# Mutating a minibinder against an archaeal DUF302 protein

The binder covers a surface of helices, strands and loops on an archaeal DUF302 domain-containing protein, where nonpolar side chains lie among charged ones. All structures and binding effects described here are computed predictions, not experimental findings.

Target sequence: MVNVNSFLVDWTIRFLENKDAIRKEIVNIEKNVSGFDFAVHYMDKVKYFIIVSILVDRLFNEIKNEDYIGFITLNNLANIRFTVSNWKRLIGFKSLNIFFVNPFSSLNKVWTINPYTHDKICDKTSLELGLKSIAQMVESIGMEELNNKIKLLKEESVL

Starting minibinder, 89 residues: MKSNIFVQPEGYNKKENIYKFPVFEIGEDKAEKLATVTVKKVDGELSIVEIEKESEDIDIDEDEVLEVILKFIDIVEEDGLTDIFDGDD

This is the structural model for those sequences.
């Protein structure tokens, strides 16, 4: 049995810590916080993260307009299409970022969008084309392939 | 005025107040990456530090690109959203 959620939590935490390596602004990272997979604490703010390998509508019941929320999802067409289809709702959350990830990409491994700012700058009529183009910077991955690669990685790991 | 140019938040250096943006042009059938543009903001004014074109043959309307970038930065700074950038430096 492969635990994709735990893998993505740990991977994303390492990703965020690497981005913070120079400034060291992170005070603490707390796992399993009030319906979030983890929270990153800074001196003056908290950022909440949810691992959502497949984006679903009920996620909107879990978040508040004022909070920083990071959705960690897989970089694939289905999740991009969900984002486009739900755009009107997504832009209502100013501090919502969607991280499209592929931990096993030989290219870049993450790209991010803040729907609120993107909507203020770009015309929705080209939204899907624009997001698909940006997403090409990261190799596509689905849930089945992710599960298989995590399983292989654990079988090959060094003690 | 509607723009066919959009930018992606790539890099932000808070110390130097430098921002890095991949720049895309949206056509009828596809979006194409034109360049990566690095800007510095001093006292509310932007200046281009570097433009890394994807091809020598690409023509970039620098005024249009700076207008989009400034609009993006103004939104980010007003709402405290600098965390949406992928990297520092």

Mutations always refer to the binder, and target residues are labelled as such.

## 1. G11A

G11 lies in the second strand of the starting design, which has no reliably predicted placement on the target. Carrying G11A, the binder is predicted to bind much like the start. The added methyl group leaves the placement unresolved and is not kept.

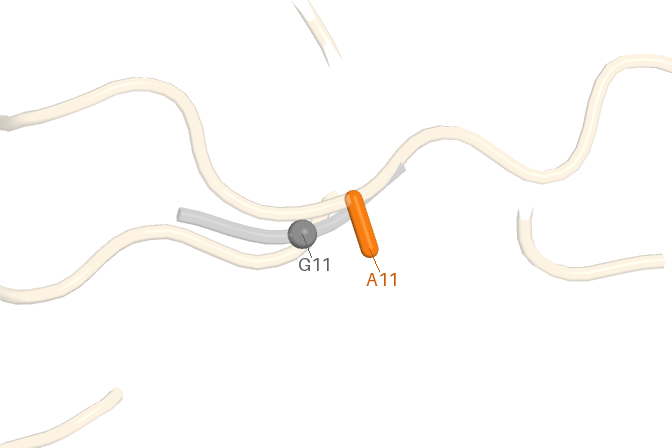
G11A, with old in gray and new in orange; target residues, otherwise blue, are too distant to be drawn. In every panel, a dashed line is a polar contact in that particular model; the discussion ignores those that don't recur across predictions.

## 2. S3T and Q8N

Neither loop residue S3 nor first-strand Q8 has defined contacts. Computationally, this mutant binds more favorably than the start and becomes the best design so far. N8 hydrogen-bonds to the backbone of target T112 and rests against target H118 and I134, while T3 finds no lasting partner. The shorter amide may suit that backbone, although neither mutation is tested alone.

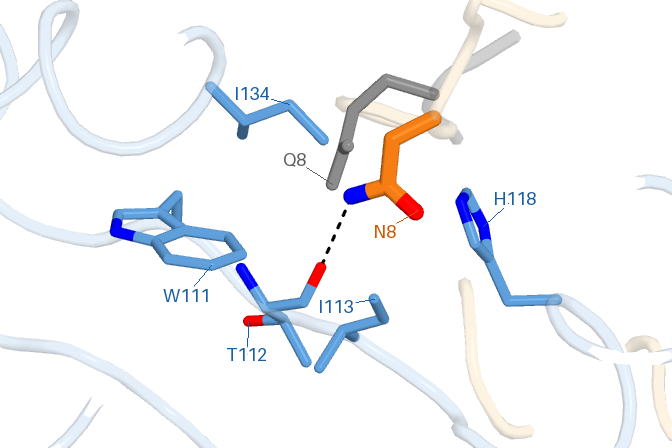
Q8N with target W111, T112, I113, H118 and I134.

## 3. K30F, K33I and I75T

In the fourth strand, K30 grazes target L129 and K33 lies against target M137; helix residue I75 meets target K120. After these mutations, the binder likely binds far more loosely, and they are discarded. Its placement becomes uncertain again. Losing nonpolar bulk at position 75 may contribute, but either lysine replacement could also be responsible.

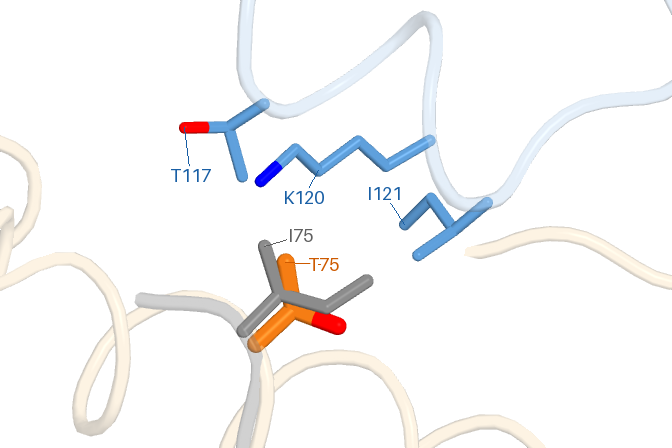
I75T with target T117, K120 and I121.

## 4. K15E, D79N and D88Y

Loop residues K15 and D88 brush target R23 and K19, respectively. Helix residue D79 touches target K94, hydrogen-bonds to target Y116 and forms a salt bridge with target K120. Carrying these mutations, the binder is predicted to bind better, and all are kept.

The N79 backbone hydrogen-bonds to target Y68, Y88 grazes target I22, and E15 has no stable contact. Binder K2 and V7 gain hydrogen bonds, so the benefit may be indirect.

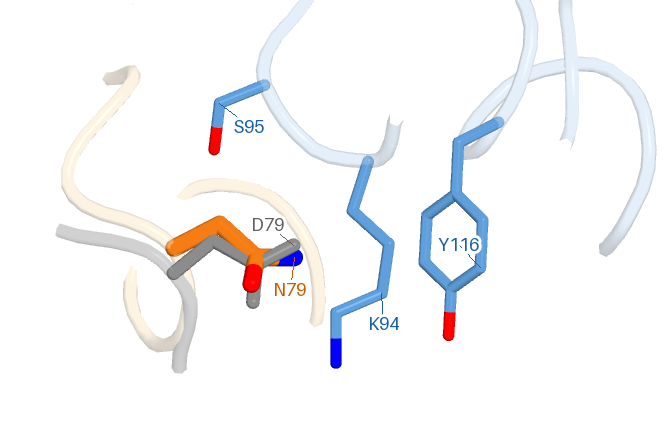
D79N with target K94, S95 and Y116, the old binder overlaid on the new pose.

## 5. L81V

L81, in the loop after the helix, contacts target Y68 and S95. Computationally, the mutant binds more favorably than the best design so far and replaces it. V81 still meets target S95, binder V76 now reaches target T117, and binder Y88 and D89 gain hydrogen bonds to target K19 and N108. The smaller side chain plausibly lets the helix and tail settle more closely.

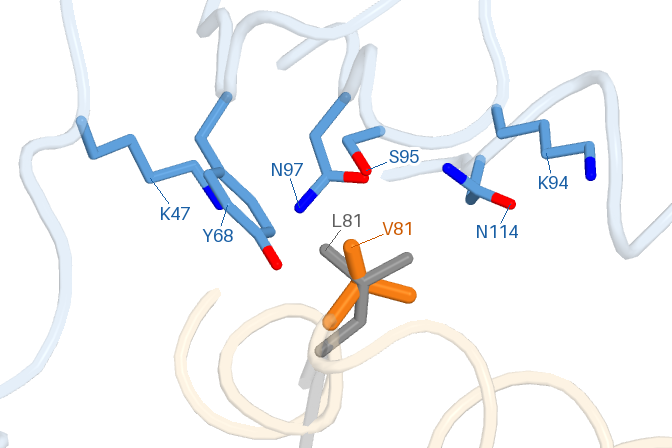
L81V with nearby target residues, including Y68, K94 and S95.

## 6. D29F and D83E

Both positions lie in loops: D29 skims target L129, and D83 forms a salt bridge with target K47. After these mutations, predicted binding is looser, and neither is kept. F29 remains peripheral, while E83 retains the bridge and hydrogen-bonds to target N97. The tail's bonds to target K19 and N108 disappear, perhaps because the longer acid displaces the loop.

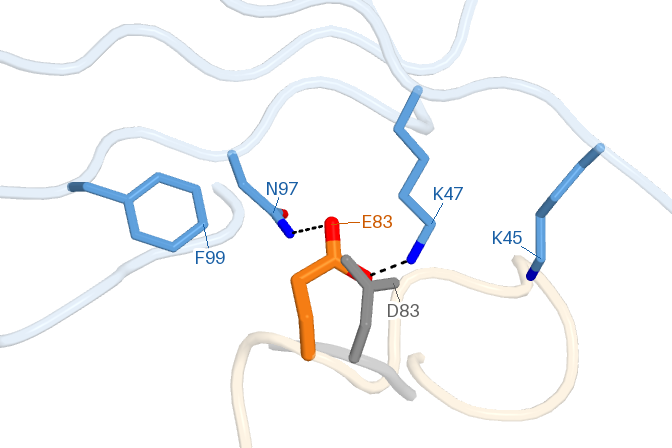
D83E with target K45, K47, N97 and F99.

## 7. F72L, N79D and Y88F

On the helix, F72 contacts target T117 and I121, and N79 makes only glancing contacts. Y88 lies against target W111, T112 and M137, hydrogen-bonding to target K19 and the T112 backbone. Carrying these mutations, the binder is predicted to bind far worse and is set aside.

L72 keeps its partners and D79 bonds to target K94 and Y116, but F88 touches only target K19. Removing the tyrosine hydroxyl may help release the tail.

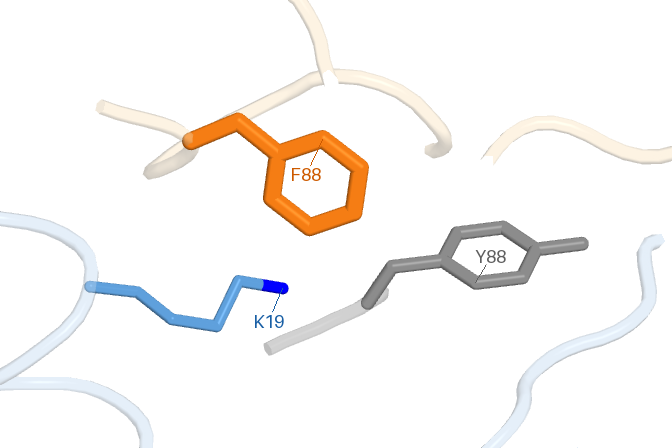
Y88F with target K19, the old binder overlaid on the new pose.

## 8. D83A and D89G

D83 pairs with target K47, while terminal D89 hydrogen-bonds to target N108 and the backbone of target K109 and V110. Computationally, this mutant binds much less favorably and is dropped. A83 only grazes target K47, and G89 target K19. Losing both carboxylates probably removes polar anchors from the tail.

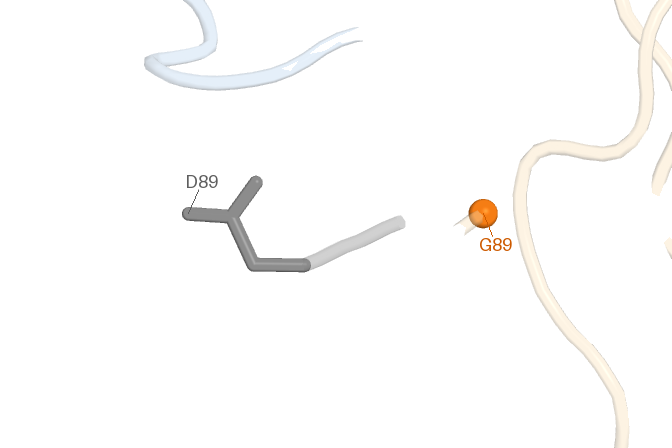
D89G, the old binder overlaid on the new pose, with no target residue near enough to draw.

## 9. F72N, D86E and G87M

F72 covers target T117 and I121. In the tail, D86 touches target K19 and pairs with target R23, while the G87 backbone hydrogen-bonds to target T112. After these mutations, the binder is expected to bind far more loosely, and none is kept. No reliable placement remains; a polar residue at 72 or added bulk at 87 could be disruptive.

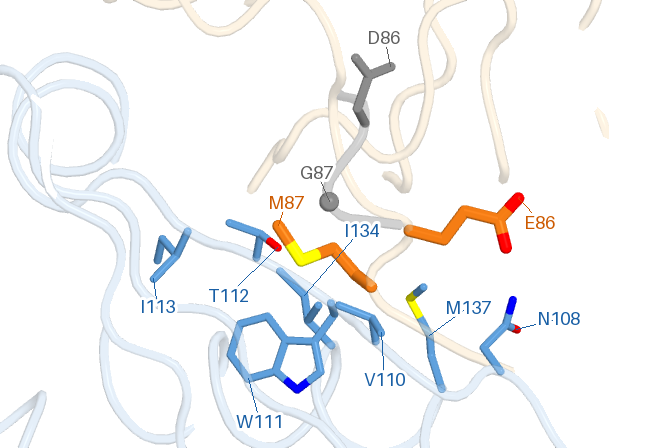
G87M and D86E overlaid on the earlier pose, with target residues including V110, W111 and T112.

## 10. F24Y, D83G and D89S

Third-strand F24 rests on target S133 and I134, while D83 and D89 engage target K47 and N108 through V110, respectively. Carrying these mutations, the binder is predicted to bind far worse and is discarded. Y24 keeps its partners, but G83 cannot form the salt bridge and S89 has no lasting contact, which again suggests a cost to removing the acids.

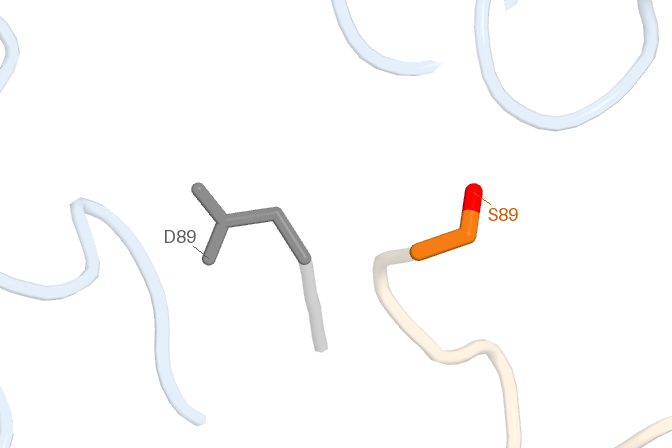
D89S, the old binder overlaid on the new pose, with no target residue near enough to draw.

## 11. F24A, I84V and D89L

F24 and D89 have the contacts just described, and loop residue I84 lies along target T112, I113 and N114. Computationally, the mutant binds much less favorably and is not kept. The binder shifts: A24 merely brushes target S133, V84 retains only target N114, and L89 disengages. Reduced packing and lost hydrogen bonds may both contribute.

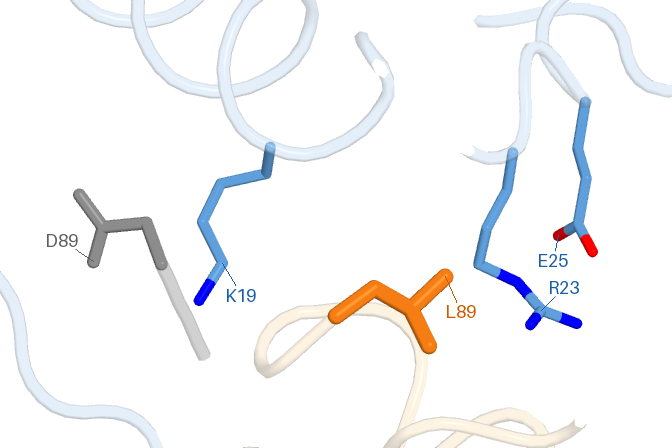
D89L with target K19, R23 and E25, the old binder overlaid on the new pose.

## 12. E50K and D86P

Fifth-strand E50 has no stable target partner, whereas D86 meets target K19 and R23. After these mutations, predicted binding is tighter, and both carry forward. K50 stays unengaged, and P86 rests on target V110. The backbones of binder G80 and D83 gain bonds to target K47 and K19, although Y88 and D89 lose theirs to target K19 and N108. Proline may stiffen the loop in a useful shape.

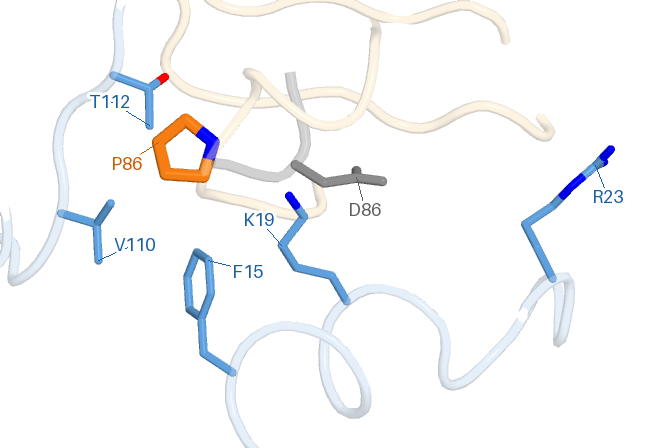
D86P with target F15, K19, R23, V110 and T112.

## 13. F6M, G11A and E28P

First-strand F6 sits among target H118, C122, G130 and I134. G11 lacks a steady partner, and loop residue E28 skims target L129. Carrying these mutations, the binder is predicted to bind better and becomes the best design so far.

M6 occupies the same site, A11 and P28 make little or no contact, and the binder's G27 backbone gains a hydrogen bond to target S126. Methionine's flexibility or proline's restraint of the loop may help, but their effects are not separated.

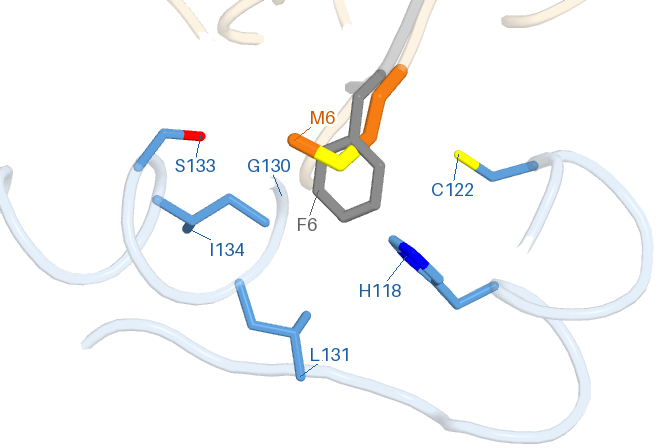
F6M with target residues including H118, C122, G130 and I134.

## 14. V7Y, D29S and F85D

First-strand V7 and loop residue D29 lightly touch target I121 and L129, respectively; in the tail, the F85 backbone hydrogen-bonds to target K19. Computationally, this mutant binds much less favorably and is dropped. Y7 disengages and S29 stays peripheral. D85 gains a salt bridge with target K19 and backbone bonds to target K109 and V110, but the binder shifts and M6 loses target H118, C122 and G130. The lost packing apparently outweighs the new bonds.

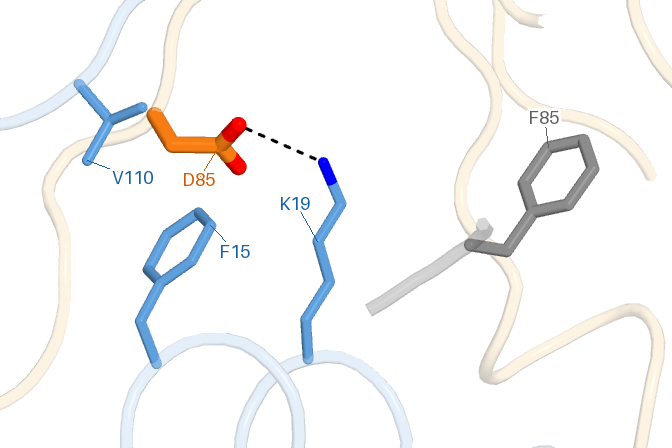
F85D with target F15, K19 and V110, the old binder overlaid on the new pose.

## 15. A31G, D63K and I84M

Fourth-strand A31 contacts target L129, and helix residue D63 has no steady partner. I84 meets target N97, I113 and N114, its backbone bonding to target T112. After these mutations, the binder is expected to bind about as before, so they are not adopted. G31 hydrogen-bonds to target S133, K63 stays unengaged, and M84 preserves the backbone bond and similar packing, probably making it an even exchange.

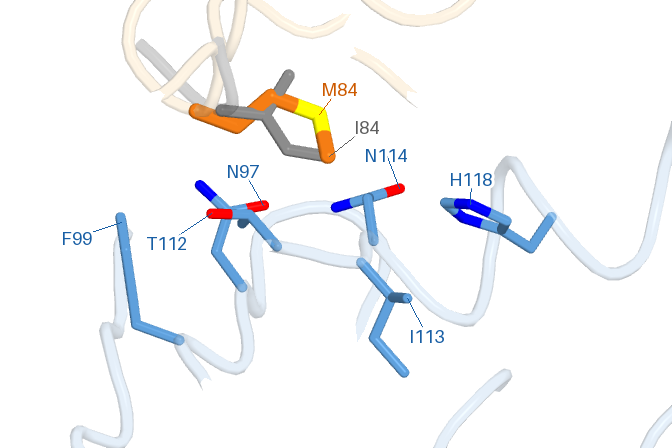
I84M with target residues including N97, T112, I113 and N114.

## The final design and what the predictions favor

Mutant 13 is the best overall, with a confidently modelled interface and far better predicted binding than the start. It carries S3T, F6M, Q8N, G11A, K15E, E28P, E50K, D79N, L81V, D86P and D88Y.

Final sequence: MKTNIMVNPEAYNKEENIYKFPVFEIGPDKAEKLATVTVKKVDGELSIVKIEKESEDIDIDEDEVLEVILKFIDIVEENGVTDIFPGYD

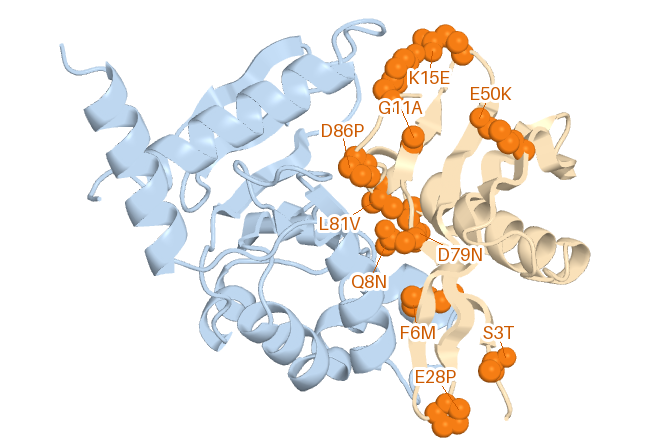
The final complex, with the target pale blue, the binder pale orange and side chains that differ from the start as orange spheres.

The predictions favor nonpolar side chains against the target's helices: binder M6 and F24 around target I134, and binder F72, I75 and V76 around target T117. Beside them, a short amide at binder position 8 reaches the backbone of target T112. Binder K14 and E15 add complementary charges opposite target E25 and R23.

In the binder's tail, the predictions favor valine over leucine at 81, the only gain traced to a single mutation. They also favor aspartate at 83 facing target K47, a sizeable nonpolar residue at 84, and proline at 86 against target V110.

Changes to avoid, though seen only in combination, include shrinking the nonpolar anchors, making positions 72, 75 or 85 polar, and replacing D83. Replacing Y88 or D89 also accompanies large predicted losses, although neither is among the final design's main contacts. An added salt bridge is no assurance of better predicted binding when existing packing is lost.